The target is a DUF7793 domain-containing protein from Brumimicrobium: MKVIVKKSLGYADVTIYDNDIFHTHVLSAKPLTLEQAKEITNFRMTNMKGRKALMLSTGEDRYIIPTQEALDYIQSTNRAATVKGDAFVIKSLSQRLFIKTVNNLRKMQTPVSFFASNQKAIDWLLRIKS

Our starting binder is an antibody Fv: VH: EVQLQESGPSLVKPSQTLSLTCSVTGDSVTDGAWSWIRKFPGNKLEYMGYIFDDGSTNYHPSLKSRISITRDTSKNQHYLQLSSVTTEDTATYYCANMIKDYWGEGTLVTVSA VL: DIVLTQSPATLSVTPGDSVSLSCRASQSVSFMLHWYQQKSHESPRLLIKYASTLHSGIPSRFSGSGSGTDFTLSINSVETEDFGMYFCQQLYKDSLTFGGGTKLEIK

Structure prediction before any mutation:
């Protein structure tokens, strides 16, 4: 897959690929803030206009649990209009529990899955591409 | 609707391996965080470990050398093995799904000579 | 590792009283804290998710507040079925540590 656009945000690197994968690689161990969540979303919406993203999230062992305000923003019901699914390459139980619990609270859920390797996550995302 | 049922011996001798089965009906052992928690005499709860969707496991650091959690997806069961038990492992053992807050009824296991 | 200290260890009240139970973490756990109830001869029951979110089916007399290191479970007008053990659990680190519990008992 080929890079279309890439941006370094300091706390994360975001990359859009030609197969509609939107890759967020987390660099910061601090909770994602509201402003950071908006920045990532604005970048995605601006550069993927009219296409639904296949979300790939990576960050090794960093905790990426957002602030309460960022969580409220992320729980927007509009996400299903612009995202086909989320693959998380994380091993932490606390993070997996959080993400799955938050996703189960949404009225209109998108598929969410967890992986130990980037390649397995990518393979899964491409299978849900439709 | 979803039911979790622990089964296994109620009495285990010191130095043996404690083996418990959690039978799940109404949901799949491949969906969620399937966990073991125990309650000691004196009402102290301890998270022991889990097995997740992809078969990955995580164990409480104090138990890591003695614990194994596995599953059989065809039987829709997950299992606890705790080796080298002592009387301090006497507790009520629960299986649970920590995402959906489903708990088994618990089973008392006594470790005694 | 993260230690959760619950206080008081025992709280004796009359039905109709309003009470607050404390859980203090040895380091920040952000909002990553659950509250459970366990009555005699029953399995634990989730009351509050992530500091303040009431779990489905739990009466509104239960509420949670706090963040960081200091958390409170409040019960407004205790009912007779509320007596039992209450536990906090942190979900910030993978040890998923429980607190030592508070026993709520009839005066």
């Amino acid at each position: 897959m080929k890079v279309i656009v890439k941006k370094s945000l300091g706390y994360a690197d975001v990359t859009i690929y030609d197969n509609d994968i939107f890759h967020t690689h987390v660099l910061s161990a601090k909770p994602l803030t509201l402003e950071q969540a908006k920045e990532i979303t604005n970048f995605r919406m601006t550069n993927m206009k009219g296409r639904k993203a296949l979300m790939l999230s990576t960050g090794e062992d960093r905790y990426i649990i957002p602030t309460q305000e960022a969580l409220d923003y992320i729980q927007s019901t509009n996400r299903a209009a612009t995202v086909k699914g989320d693959a998380f390459v994380i091993k932490s139980l606390s993070q997996r529990l959080f993400i799955k619990t938050v996703n189960n609270l949404r009225k209109m859920q998108t598929p969410v899955s967890f992986f130990a390797s980037n390649q397995k996550a990518i393979d899964w995302l491409l299978r849900i591409k439709s | 609707e979803v039911q979790l049922q622990e089964s296994g011996p109620s009495l285990v001798k010191p130095s043996q391996t404690l083996s418990l089965t959690c039978s799940v009906t109404g949901d799949s052992v491949t969906d969620g965080a399937w966990s073991w928690i125990r309650k000691f005499p004196g009402n102290k709860l301890e998270y022991m470990g889990y097995i997740f969707d992809d078969g990955s496991t995580n164990y409480h650091p104090s138990l890591k050398s003695r614990i194994s959690i596995t599953r059989d997806t065809s039987k829709n069961q997950h299992y606890l093995q705790l080796s080298s038990v002592t009387t301090e492992d006497t507790a009520t053992y629960y299986c649970a799904n920590m995402i959906k807050d489903y708990w088994g009824e618990g089973t008392l296991v006594t470790v005694s000579a | 590792d993260i230690v959760l200290t619950q206080s008081p260890a025992t709280l004796s009240v009359t039905p109709g009283d309003s009470v607050s139970l404390s859980c203090r973490a040895s380091q920040s756990v952000s909002f990553m804290l659950h509250w459970y109830q366990q009555k005699s001869h029953e399995s634990p029951r989730l009351l509050i998710k992530y500091a303040s979110t009431l779990h489905s089916g739990i009466p509104s007399r239960f509420s949670g507040s706090g963040s960081g290191t200091d958390f409170t479970l409040s019960i407004n007008s205790v009912e007779t079925e509320d007596f039992g053990m209450y536990f906090c659990q942190q979900l910030y680190k993978d040890s998923l540590t429980f607190g030592g519990g508070t026993k709520l008992e009839i005066k």

The site centres on a helical stretch of the target from Leu93 to Leu105, where hydrophobic residues mix with the basic Arg96 and Lys100. Nearby lie Phe114 on a strand and a loop running from Tyr63 to Thr67.

Binder residues carry H: or L: for the heavy or light chain, and unprefixed residues are the target's. Numbering is sequential along each chain, with no antibody scheme applied. Every structure and binding effect here is computed, not measured.

## Step 1: L:F31Y

We begin in CDR-L1, where L:Phe31 rests against Thr67 and Phe98. For the L:F31Y variant, the predicted strength of binding grows, and it becomes the running best.

Tyrosine keeps both contacts, adds Pro66, Gln68 and Leu71, and hydrogen-bonds to the Pro66 backbone. Its hydroxyl probably anchors a ring that already suits this surface. Elsewhere, L:Lys49 now meets Leu105.

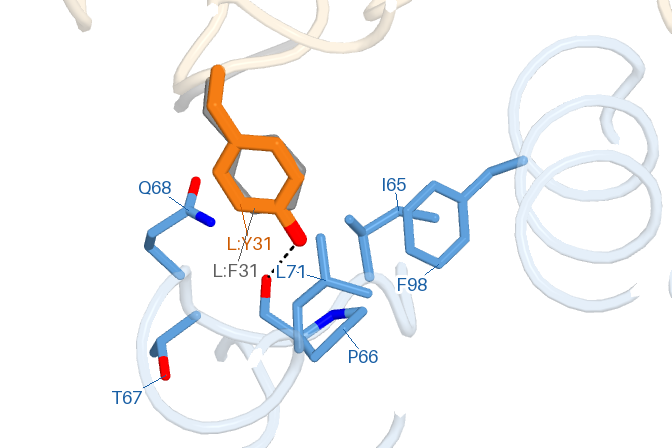
L:F31Y beside Pro66, Thr67 and Phe98, with the old side chain gray, the new one orange and target residues blue. Dashes in these pictures mark polar contacts in a single prediction; the description keeps to bonds found in a majority of the models.

## Step 2: H:K100S/L:Y50W

H:Lys100 only grazes Asn104, while L:Tyr50 lies on Phe98 and Thr101. The binder bearing H:K100S/L:Y50W is predicted to engage the target less tightly than the running best does, so we drop it.

The serine finds no lasting partner, and tryptophan keeps only Phe98. The larger ring may fit poorly, but we cannot separate the two substitutions.

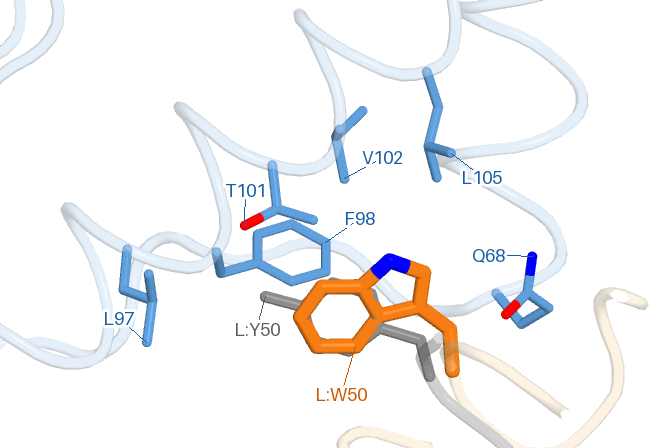
L:Y50W with Phe98 and Thr101.

## Step 3: L:K49L

Framework residue L:Lys49 leans on Leu105. Against the running best, L:K49L likely wins on predicted binding, and we carry it forward.

Leucine itself only brushes Thr101, but L:Ser52 gains a hydrogen bond to Gln68. Removing a positive charge beside a hydrophobic patch may matter more than anything leucine touches.

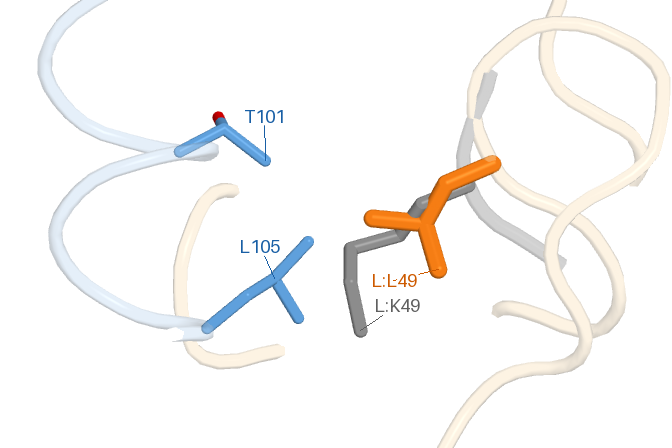
L:K49L near Thr101 and Leu105.

## Step 4: L:Y50T/L:D94L

L:Tyr50 covers Phe98 and Thr101. L:Asp94, in CDR-L3, hydrogen-bonds to Ser92, Ser94 and the backbone of Leu93 and Ser94. Consider L:Y50T/L:D94L. Relative to the running best, its predicted affinity is sharply lowered, and we discard it.

Threonine keeps Phe98 and finds hydrogen bonds to Gln68 and Arg106. Leucine sits against Leu93 and Ser94 but loses all of aspartate's hydrogen bonds. A carboxylate suits the exposed backbone amides at the start of a helix, so that loss is a plausible cause, though the missing tyrosine ring may contribute.

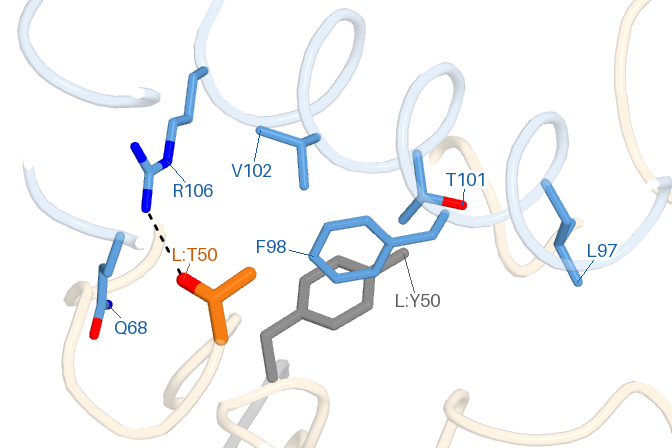
L:Y50T with Gln68, Phe98 and Arg106.

## Step 5: L:Y31N

L:Tyr31 bonds to the Pro66 backbone and touches Thr67, Gln68, Leu71 and Phe98. For the L:Y31N variant, the computed strength of binding shrinks greatly, so tyrosine stays.

Asparagine barely reaches the loop or Phe98. A small polar group apparently cannot replace the ring's broad packing.

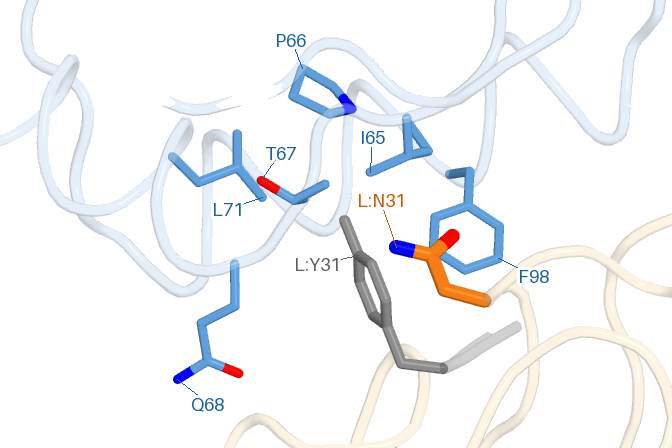
L:Y31N with Pro66, Thr67, Leu71 and Phe98.

## Step 6: H:S56D/L:M32Y

H:Ser56 hydrogen-bonds to Arg96, and L:Met32 nestles against Ile65 and Phe98. With H:S56D/L:M32Y, the binder is expected to engage the target far less tightly than the running best does. Neither substitution is kept.

Aspartate forms a salt bridge with Arg96, but the new tyrosine misses Ile65, and neighbouring L:Tyr31 loses its packing on Pro66 and Leu71. A rigid ring may crowd a space that flexible methionine fits, although the pair leaves the blame uncertain.

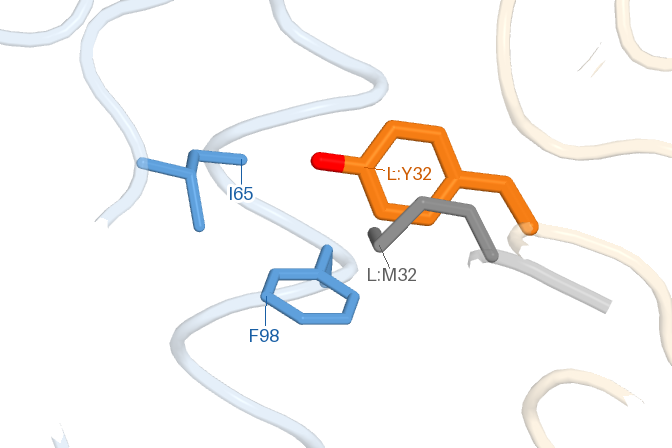
L:M32Y beside Ile65 and Phe98.

## Step 7: H:A33V

In CDR-H1, H:Ala33 just reaches Leu97. Against the running best, H:A33V likely ties on predicted binding, and we keep alanine.

Valine does sit more fully against Leu97, but that extra contact seems to be worth little.

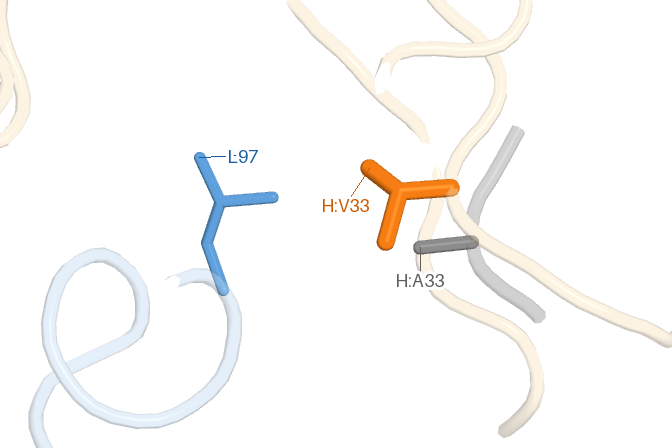
H:A33V next to Leu97.

## Step 8: H:D54L

H:Asp54, which pairs with Arg96 in the starting model, only skims Phe114 in the running best. Consider H:D54L. Its modelled affinity is lowered by comparison, so aspartate stays.

Leucine gets no better hold on Phe114, while H:Ile99 loses Thr101 and L:Tyr31 loses its packing on Pro66. Local contacts explain little, though giving up a negative charge near Arg96 may be costly.

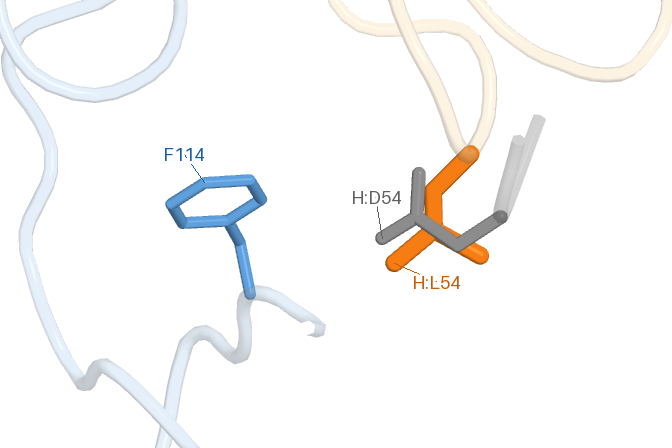
H:D54L near Phe114.

## Step 9: L:Y92F

L:Tyr92 makes a backbone hydrogen bond with Ser94. For the L:Y92F variant, the predicted strength of binding persists, and the running best stands.

Phenylalanine keeps the bond and rests on Tyr63, which suggests that the hydroxyl is dispensable.

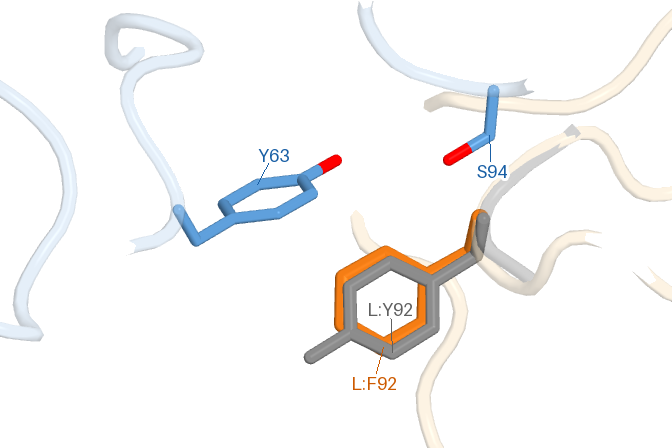
L:Y92F with Tyr63 and Ser94.

## Step 10: L:Y92N

We stay with L:Tyr92 and its backbone bond to Ser94. The binder bearing L:Y92N is predicted to engage the target about as tightly as the running best does, and is not adopted.

Asparagine only grazes Tyr63, and the Ser94 bond is gone. Neither the ring nor that bond appears essential.

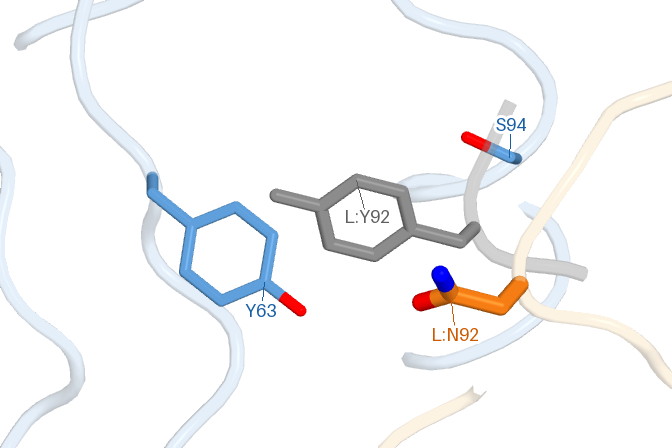
L:Y92N with Tyr63 and Ser94.

## Step 11: H:Y50A/H:I99V

H:Tyr50 lies against Leu93 and Leu97, while H:Ile99 touches Leu97, Lys100, Thr101 and Asn104. Against the running best, H:Y50A/H:I99V likely wins on predicted binding, and both substitutions go forward.

Yet alanine hardly meets Leu93, and valine keeps only Lys100, which H:Phe52 now also contacts. Smaller side chains may let the helix settle better, but the contacts do not establish this, and neither substitution can claim the credit alone.

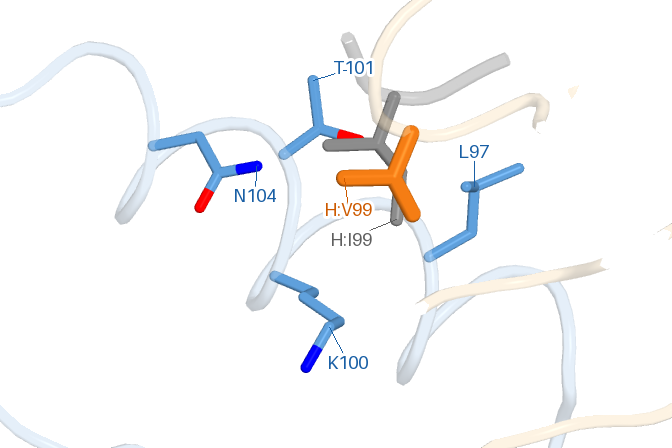
H:I99V with Leu97, Lys100, Thr101 and Asn104.

## Step 12: L:L91V

L:Leu91 lightly touches Ser94 and Leu97. Consider L:L91V. Relative to the running best, the predicted affinity is neither raised nor lowered, so leucine remains.

Valine retains just the faint Ser94 contact. The lost touch on Leu97 probably contributed little.

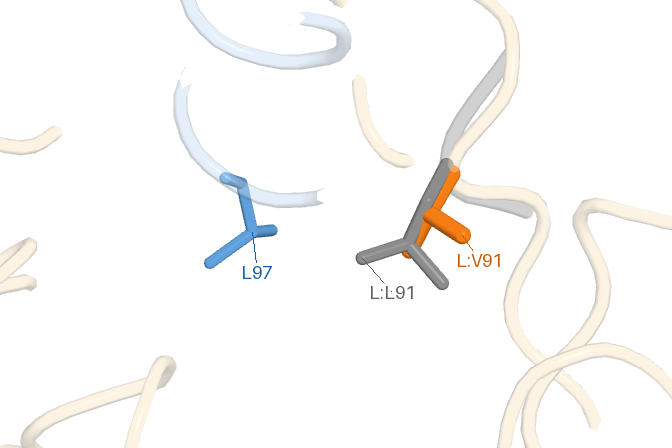
L:L91V near Leu97.

## Step 13: L:Y31S/L:M32V

L:Tyr31 spans the Pro66 backbone, Thr67, Gln68, Leu71 and Phe98, with L:Met32 alongside on Ile65 and Phe98. For the L:Y31S/L:M32V variant, the computed strength of binding shrinks steeply, and we set it aside.

The binder adopts a different pose, with serine barely reaching Ala29 and valine skimming Asp61, Arg62 and Ser94. Shortening both side chains probably removes an anchor for the original orientation.

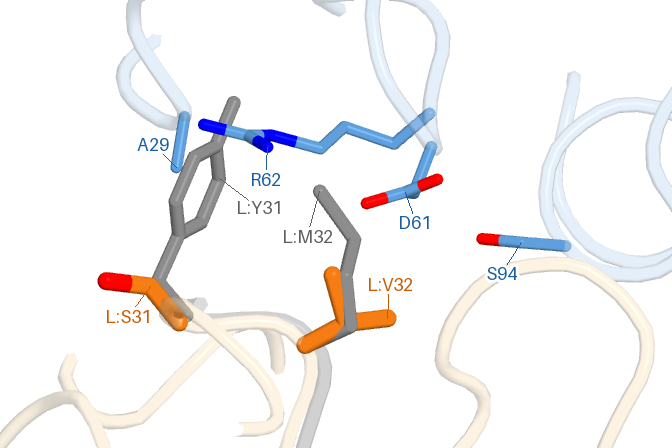
L:Y31S/L:M32V with Ala29, Asp61, Arg62 and Ser94, the old binder overlaid on the new pose.

## Step 14: H:N58F

In CDR-H2, H:Asn58 rests on Leu93. The binder bearing H:N58F is expected to engage the target about as tightly as the running best does, so asparagine stays.

Phenylalanine keeps that contact, and H:Tyr47 and L:Leu96 join it on Leu93, but H:Phe52 loses Lys100. These changes may simply offset one another.

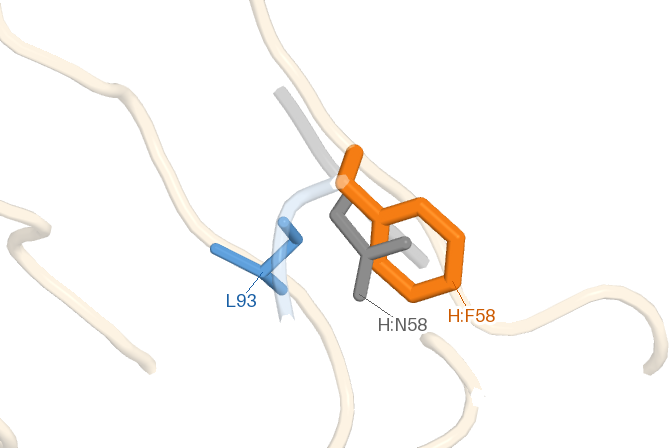
H:N58F beside Leu93.

## Step 15: L:Y31K/L:T53K

L:Tyr31 holds the Pro66 backbone and the surface around Phe98, whereas L:Thr53 only brushes Leu105. Against the running best, L:Y31K/L:T53K likely loses heavily on predicted binding, and is not kept.

Neither lysine finds a stable partner, and L:Met32 lets go of Ile65. Given step 5, losing the ring could be enough, though added positive charge may also hurt.

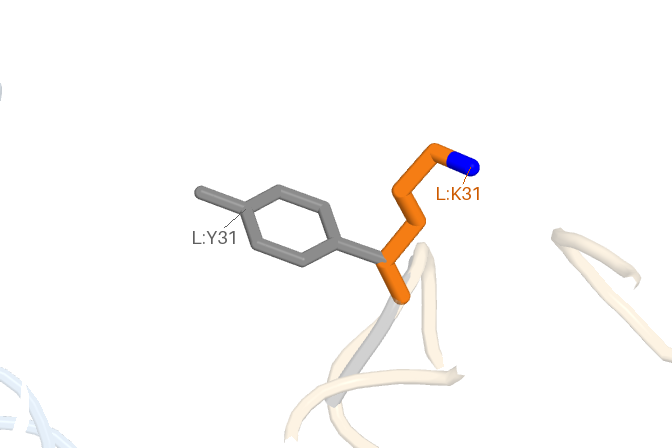
L:Y31K, with the old binder overlaid on the new pose and no target residue close enough to draw.

## What the target wants

The best design combines L:F31Y/L:K49L/H:Y50A/H:I99V. It is predicted to bind far better than the start, with a confidently modelled interface.

Its sequence is: VH: EVQLQESGPSLVKPSQTLSLTCSVTGDSVTDGAWSWIRKFPGNKLEYMGAIFDDGSTNYHPSLKSRISITRDTSKNQHYLQLSSVTTEDTATYYCANMVKDYWGEGTLVTVSA VL: DIVLTQSPATLSVTPGDSVSLSCRASQSVSYMLHWYQQKSHESPRLLILYASTLHSGIPSRFSGSGSGTDFTLSINSVETEDFGMYFCQQLYKDSLTFGGGTKLEIK

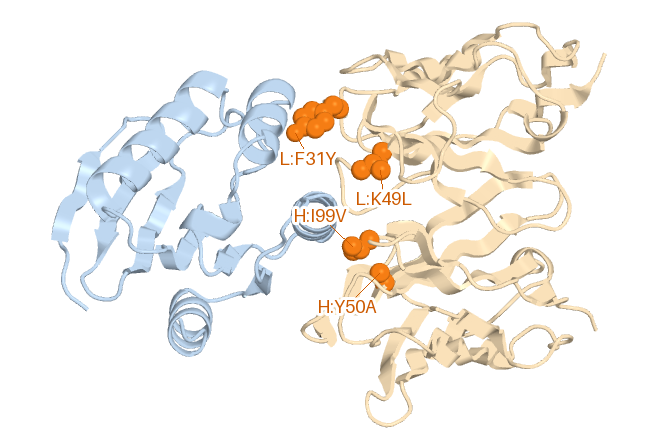
The final complex, with the target pale blue, the binder pale orange and side chains that differ from the start as orange spheres.

The predictions favor, most clearly, tyrosine at L:31, packing between the Pro66 loop and Phe98 while bonding to the backbone. They support keeping flexible L:Met32 on Ile65, L:Tyr50 on Phe98 and Thr101, and L:Asp94 at the start of the helix, although these three change only in paired substitutions.

On the heavy chain, the model sets acidic H:Asp31 and H:Asp53 against Lys100, H:Asp54 against Arg96, and aromatic H:Phe52 across Leu93, Arg96, Lys100 and Phe114. Of these, only H:Asp54 is tested. Leucine is preferred to lysine at L:49, as is the smaller pair H:Ala50 and H:Val99. Positions H:33, H:58, L:91 and L:92 tolerate the substitutions tried.

The predictions argue against small or charged residues at L:31, against making H:Asp54 hydrophobic, and against assuming that more contact means tighter binding.